A tryptophan in a loop is the landmark of this site, which lies on a polyketide cyclase/dehydrase/lipid transport protein from Actinomycetes. The binder is a 116-residue nanobody, and numbering runs sequentially along each chain.

Target: MRLCHRVDPWNDGSIDVCAQIAAPGLTATLHGVTLSVMGGTDLVPFLDGLATDFTGWDGTRTWTTLDGDLRIDAVFGSGGHVSLTWTLTPWRHQDGTWSASTTVVLEAGEQLSRLAADAHGFLS

Starting binder: QLQLVESGGGLVQAGGSMRLSCAASGTYIFSYMGWHRQAPGKQRELVAKIGALTITYDDSVKGRFTISRDNTKNTVYLQMNSLKVEDTAVYYCAAVTATYDGTLYWGQGTQVTVSS

Folding the sequences together gives this model.
């Protein structure tokens, strides 16, 4: 998963990005994903929370964009592995056109902390 | 060519109501749609914008204005209630396309005049 092309087209402190997922046989790009309005986002606090809980959690932790077009599902697995499923679903009046997802596995602790730091640096 | 066409502006007395409409011509699919206004001698300012579930209002219009959209008609509406003289401005429809690179598309504007 990559976030790219950070813009504020409304000049109101909102953050719009492109979101890309890629896997063998799959490439999907969604433009105009709004991560934040009024200069705030809860993506970084969500990722920081996952990184802090390196001993694990039960069930699925979920974050989604305000309009539901980008979603992260996080599952803590055995052996200190965290499965992150990234889902793109266009919401804008494209009648049921597509949804795409990919799962990446990260080690709890350093890899997940690095992801949170990279997201923070991109969004700052 | 893409055009956003506003309608519904005019003259209204303070305390009155008015509804603006904006329709997109062509087959473009817009992500966020919204309204800006520009009063005489002021910069253009955001009034409201609407996504799928997300609505943002400028503080000066909260509780008085309501934005809504009809995705089947590619149309956005602004219901303006309890109008004040300070709401007098040219109101511009604005939109962002779903495949776009970070710029707004603008309508030509419609005049709203609130008299006391």
């Amino acid at each position: 998963m990559r976030l790219c092309h950070r813009v504020d087209p409304w000049n109101d402190g909102s953050i719009d990005v492109c979101a890309q997922i890629a896997a063998p046989g799959l490439t999907a790009t969604l433009h105009g994903v709004t991560l934040s309005v009024m200069g705030g986002t809860d993506l970084v606090p969500f990722l920081d929370g996952l990184a802090t809980d390196f001993t694990g959690w039960d069930g699925t932790r979920t974050w989604t964009t305000l309009d539901g077009d980008l979603r992260i599902d996080a599952v803590f697995g055995s052996g200190g592995h965290v499965s992150l499923t990234w889902t793109l679903t266009p919401w804008r009046h494209q009648d049921g056109t597509w949804s795409a997802s990919t799962t990446v596995v990260l080690e709890a602790g350093e890899q997940l902390s690095r992801l949170a730091a990279d997201a923070h640096g991109f969004l700052s | 060519q893409l055009q956003l066409v506003e309608s519904g502006g005019g003259l209204v007395q303070a305390g009155g109501s008015m509804r603006l409409s904006c329709a997109a011509s062509g087959t473009y699919i817009f992500s966020y749609m919204g309204w800006h206004r520009q009063a005489p001698g002021k910069q253009r300012e955001l009034v409201a914008k609407i996504g799928a579930l997300t609505i943002t209002y400028d503080d000066s219009v909260k509780g008085r204005f309501t934005i809504s959209r009809d995705n089947t008609k590619n149309t956005v509406y602004l219901q303006m209630n309890s109008l004040k003289v300070e709401d007098t401005a040219v109101y511009y429809c604005a939109a962002v396309t779903a495949t776009y690179d970070g710029t707004l598309y603008w309508g030509q504007g419609t005049q709203v005049t609130v008299s006391s």

All structures and binding outcomes here are computed predictions, not measurements. At the start, binder residues Y32, H36, L46, K49, A94, V96 and L104 surround that tryptophan, target W10. CDR2 hydrogen-bonds to target D67, while CDR1 meets target W91, R92 and Q94. Every change is in the binder, and each variant is made from the incumbent, the best design so far.

## Position 49

Imagine a variant that differs from the start only by K49→M. How does its affinity compare?

Its predicted affinity is far lower. In CDR2, K49 lies against target W10, forms a salt bridge with target D12 and hydrogen-bonds to target S14. The variant cannot be placed reliably, plausibly because methionine offers length without the charged, hydrogen-bonding tip.

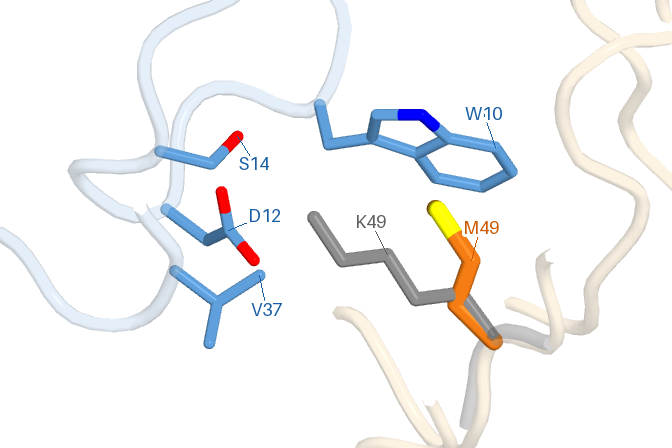
K49→M is overlaid on the earlier pose, with the old side chain gray, the new one orange and target W10, D12 and S14 blue. In every panel, a dashed line is a polar contact in that particular model; the text goes by what most predictions agree on, which may be fewer bonds.

## Positions 29, 34 and 94

What do I29→E, G34→F and A94→L do to affinity?

They sharply reduce predicted affinity. In CDR1, I29 rests on target R92 and Q94, and G34 grazes target W10, which A94 in CDR3 also contacts. No dependable pose emerges. Larger side chains may crowd the tryptophan, but no single change can be blamed.

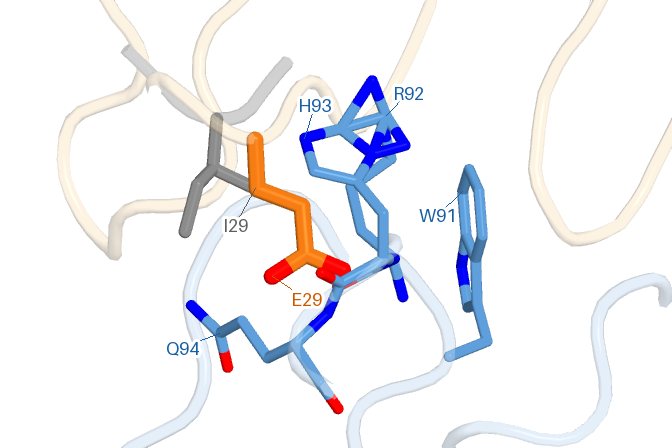
I29→E is overlaid on the earlier pose beside target R92 and Q94.

## Positions 29, 31 and 53

Are I29→F, S31→P and L53→Y a help, a hindrance or neither?

Together they are a large hindrance to predicted binding. The incumbent's CDR1 sets I29 against target R92 and Q94 and S31 against target W91, while the L53 backbone in CDR2 hydrogen-bonds to target D67. The variant's placement is too uncertain to show what replaces these contacts.

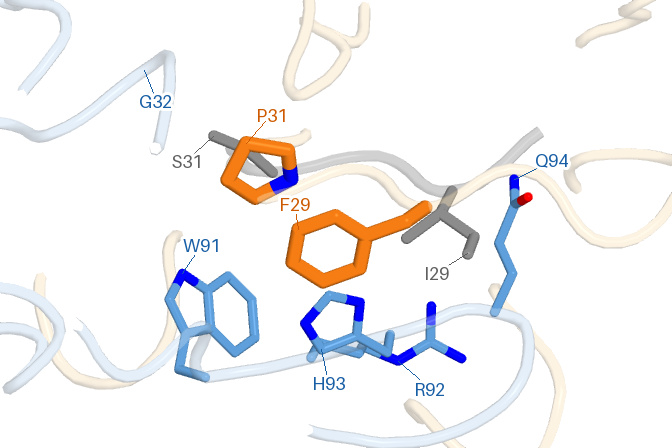
I29→F and S31→P appear with target W91, R92 and Q94.

## Positions 51, 52 and 53

How does a variant with G51→W, A52→R and L53→F compare?

Its modelled affinity is far lower. This CDR2 stretch hydrogen-bonds to target D67 through the backbones of A52 and L53, with G51 and A52 close to target W91. So much added bulk may prevent that approach, though there is no trustworthy pose to confirm it.

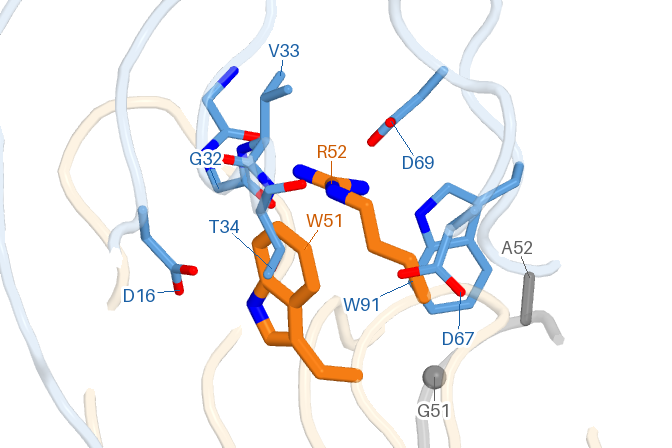
A52→R and G51→W are overlaid on the earlier pose near target T34, D67 and W91.

## Position 104

What does L104→H do to affinity?

It greatly reduces computed affinity. L104 in CDR3 nestles against target P9 and W10, and the variant finds no convincing fit. A flat, polar histidine probably suits those rings less well than leucine does.

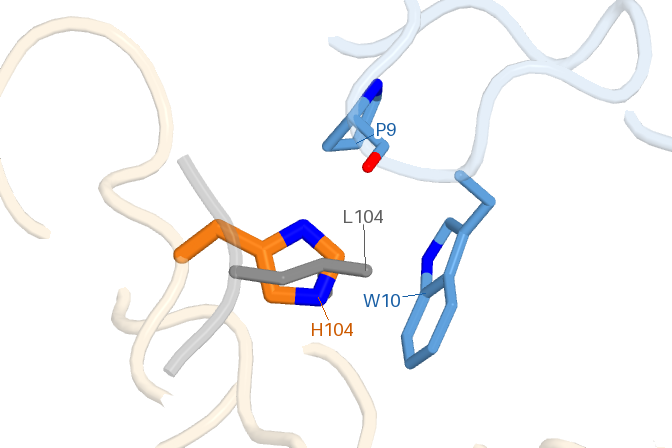
L104→H appears with target P9 and W10.

## Position 49 again

What is the verdict on K49→A?

It is a large predicted hindrance. Alanine cannot reproduce lysine's packing on target W10 or its bonds to target D12 and S14, and the pose becomes uncertain. Taken with methionine, this suggests that the charged tip matters.

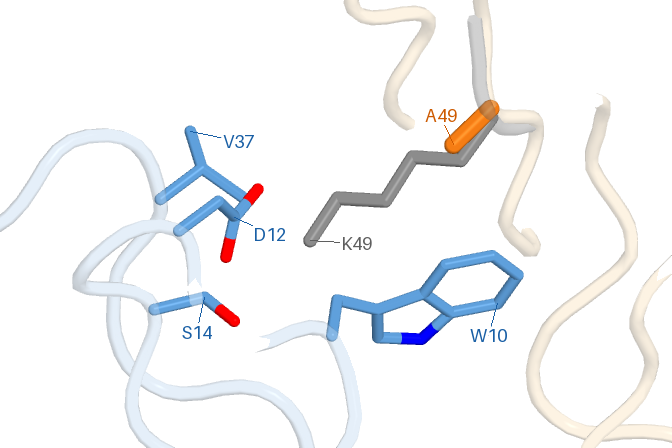
K49→A is overlaid on the earlier pose beside target W10, D12 and S14.

## Position 31

Suppose the only change is S31→P. How does affinity compare?

It is predicted to be far lower. S31 touches target W91, whereas the variant has no reliable placement. Proline removes a backbone NH and may distort CDR1. This change alone could account for the earlier result with I29→F and L53→Y, without showing those two to be harmless.

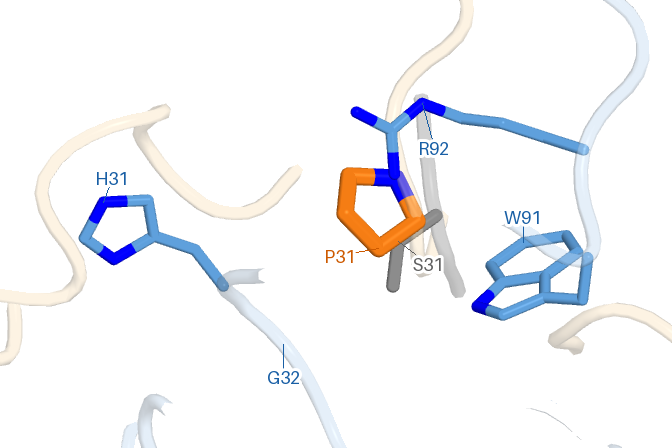
S31→P appears with target H31, G32, W91 and R92.

## Position 98

What does A98→P do to affinity?

It raises predicted affinity, and this variant becomes the incumbent. A98 in CDR3 only brushes target H31 and Q94, and proline makes no lasting contact. I29 loses its packing on target Q94, and V96 and Y100 lose theirs on target P9. The contacts do not explain the gain, though proline may steady the loop.

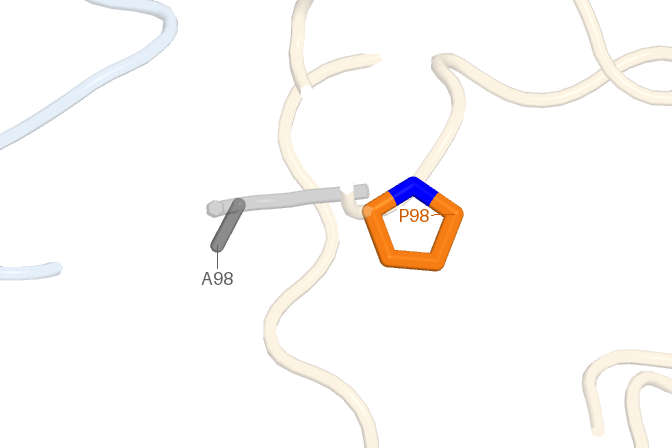
A98→P is shown with the old binder laid onto the new pose and no target residue near enough to draw.

## Position 52

Is A52→G a help, a hindrance or neither?

It is a hindrance to modelled binding. Glycine keeps the backbone hydrogen bond to target D67 but gives up alanine's packing on target D67 and W91. Neighbouring L53 also stops packing against that aspartate, so the methyl group seems to help seat this version of CDR2.

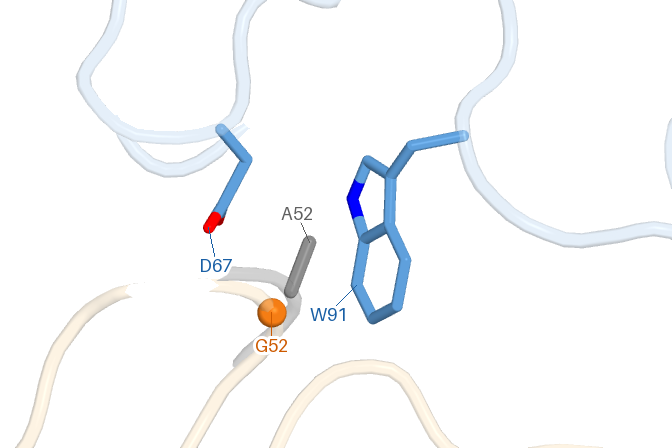
A52→G appears with target D67 and W91.

## Position 104 again

How does a variant with only L104→F compare with the incumbent?

Its expected affinity is far lower. Leucine's fit against target P9 and W10 gives way to an unresolved pose. Since phenylalanine is also hydrophobic, shape probably matters here, with neither ring tried replacing the branched chain.

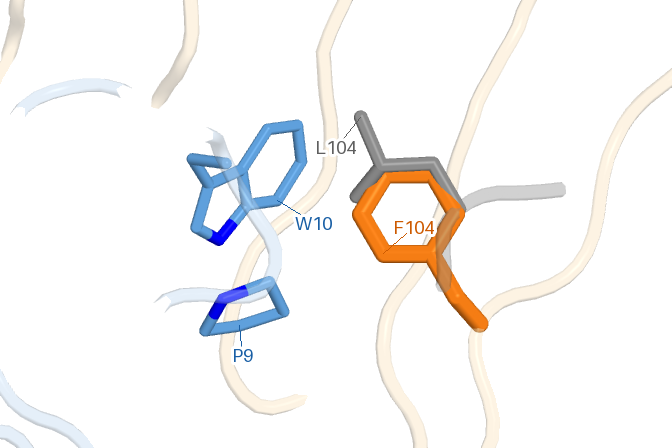
L104→F appears with target P9 and W10.

## Positions 31, 51 and 53

What do S31→M, G51→F and L53→K do to affinity?

They cut predicted affinity steeply. In the incumbent, S31 and G51 skim target W91, and L53 both rests on and hydrogen-bonds to target D67. Crowding at position 51 is possible, but with three changes and no credible pose, the cause stays open.

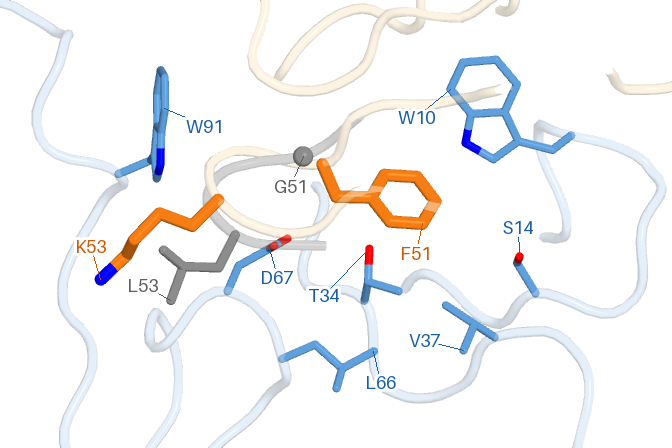
G51→F and L53→K appear with target L66, D67 and W91.

## Positions 32, 53 and 100

What is the verdict on Y32→I, L53→R and Y100→H?

They hinder predicted binding. Y32 in CDR1 spans target W10, T34, D67 and W91 and hydrogen-bonds to the aspartate, while isoleucine reaches only target W10. R53 keeps the backbone bond to target D67 but loses the packing, and H100 in CDR3 retains tyrosine's contacts with target H31 and G32. Losing Y32 is the likeliest cause, although it is not tested alone.

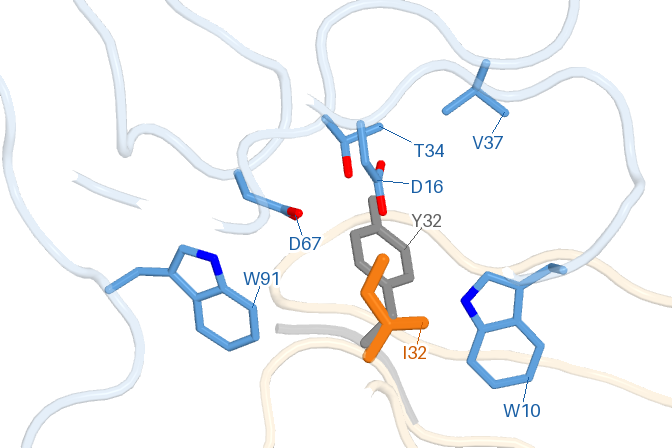
Y32→I appears with target W10, T34, D67 and W91.

## Position 54

Imagine changing only T54→F. How does affinity compare?

Predicted affinity is higher, so F54 joins P98 in the incumbent. This CDR2 position still contacts target L66 and keeps its backbone bond to target D67, while losing threonine's side-chain hydrogen bond. The ring may cover the hydrophobic leucine better, though no new contact demonstrates this.

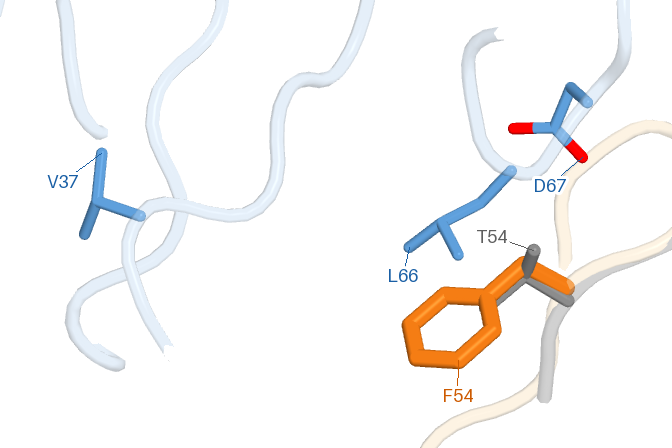
T54→F appears with target V37, L66 and D67.

## Position 29

What does I29→G do to affinity?

It greatly reduces computed affinity. I29 has no persistent target contact in this incumbent, and glycine merely grazes target Q94. Elsewhere S31, Y32 and P98 gain contacts, while L46, Y100 and L104 lose packing on target D12, G32 and P9, respectively. These mixed shifts give no clear explanation, but glycine may loosen CDR1.

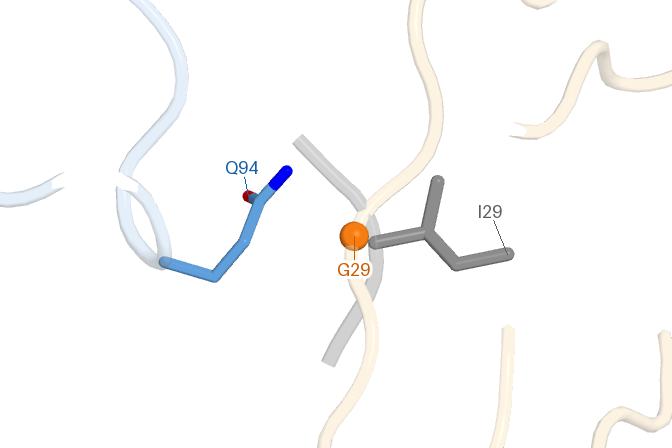
I29→G appears with target Q94.

## Position 51

Is G51→A a help, a hindrance or neither?

It is a large hindrance to predicted binding. Glycine scarcely meets target D67 and W91. Alanine does pack against that tryptophan, but binder Y32 loses both its hydrogen bond and its packing with target D67. Even a methyl group here appears to disturb a more valuable interaction.

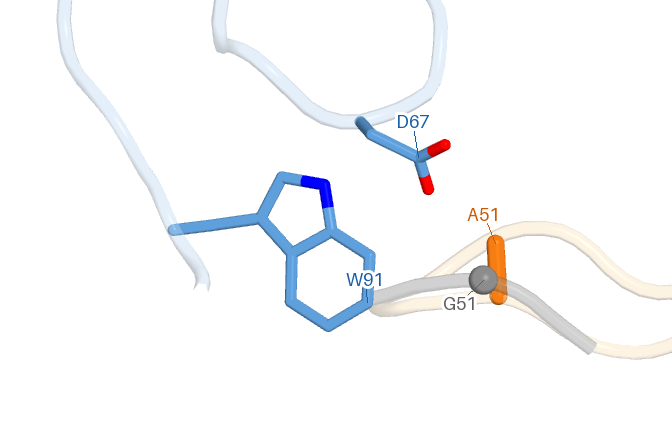
G51→A appears with target D67 and W91.

## Positions 28, 102 and 104

How does a variant with Y28→T, G102→K and L104→M compare?

Its modelled affinity is far lower. Y28 in CDR1 leans on target Q94. In CDR3, G102 brushes target V7 and P9, and L104 sits against target P9 and W10. The variant has no dependable pose. Earlier results make the loss of leucine a suspect, but any of the three could contribute.

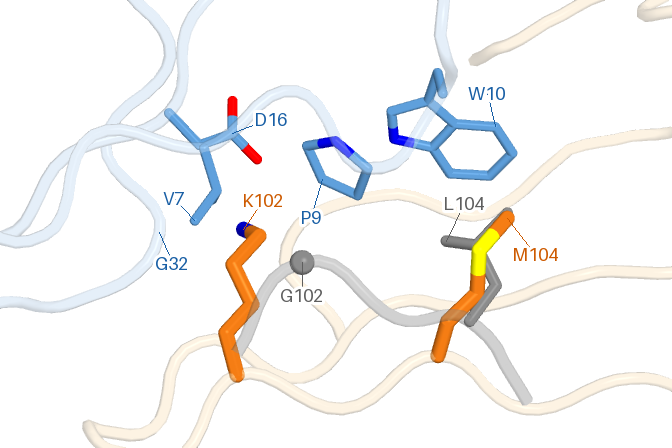
G102→K and L104→M are overlaid on the earlier pose near target V7, P9 and W10.

## Positions 52, 53 and 102

What do A52→G, L53→R and G102→P do to affinity?

They raise predicted affinity, and all three pass into the incumbent. G52 sheds alanine's packing but keeps its backbone bond to target D67. R53 retains leucine's contacts, adds packing on target L66, and hydrogen-bonds to target T64 and the backbone of target T65 and L66. P102 settles against target V7 and P9, which glycine only skims. Elsewhere, Y32 and K49 gain contact with target V37, while L46 leaves target W10 and D12.

A52→G alone lowers predicted affinity in an earlier incumbent, and L53→R appears in a losing variant without these extra bonds. Glycine may let the arginine reach further, or proline may supply the gain, so the credit belongs to the combination.

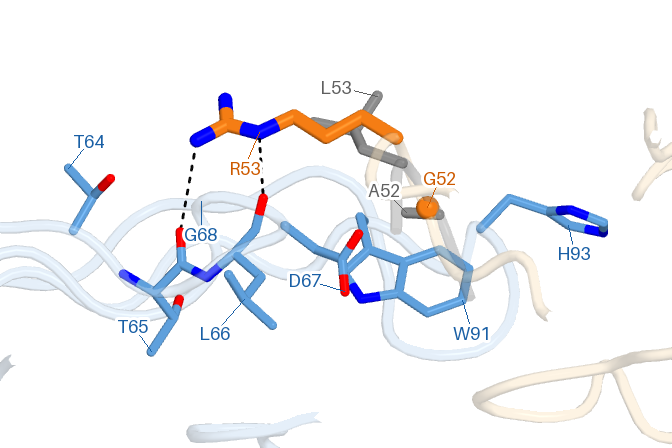
L53→R and A52→G appear with target T64, T65, L66 and D67.

## What the predictions favor

The best design carries A52→G, L53→R, T54→F, A98→P and G102→P. It is predicted to bind far better than the start, with a confidently modelled interface.

Final binder: QLQLVESGGGLVQAGGSMRLSCAASGTYIFSYMGWHRQAPGKQRELVAKIGGRFITYDDSVKGRFTISRDNTKNTVYLQMNSLKVEDTAVYYCAAVTPTYDPTLYWGQGTQVTVSS

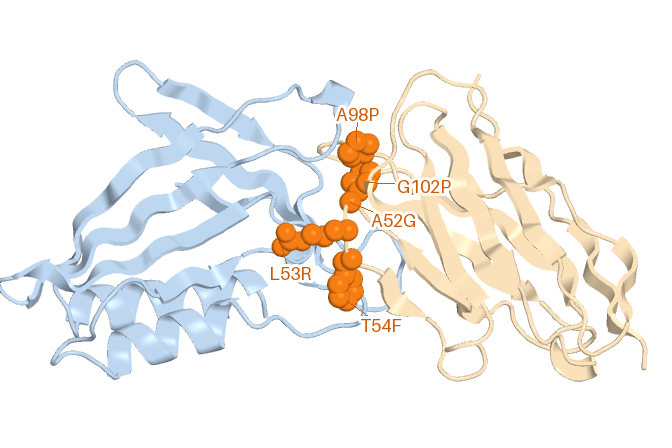
The final complex shows the target in pale blue and the binder in pale orange, with side chains that differ from the start as orange spheres.

What does this target want from a binder?

The predictions favor enclosing target W10 with a tyrosine at 32 that also bonds to target D67, a lysine at 49 that reaches target D12 and S14, and a leucine at 104. Binder H36, A94 and V96 complete that surface. In CDR2, they favor glycine at 51, backbone hydrogen bonds from positions 52 to 54 to target D67, and phenylalanine at 54 over target V37 and L66. Proline suits position 98, while G52, the hydrogen-bonding R53 and the closely packed P102 are supported only as a set.

They argue against removing the charge at 49, putting histidine or phenylalanine at 104, adding bulk at 51, and altering CDR1 with proline at 31 or glycine at 29.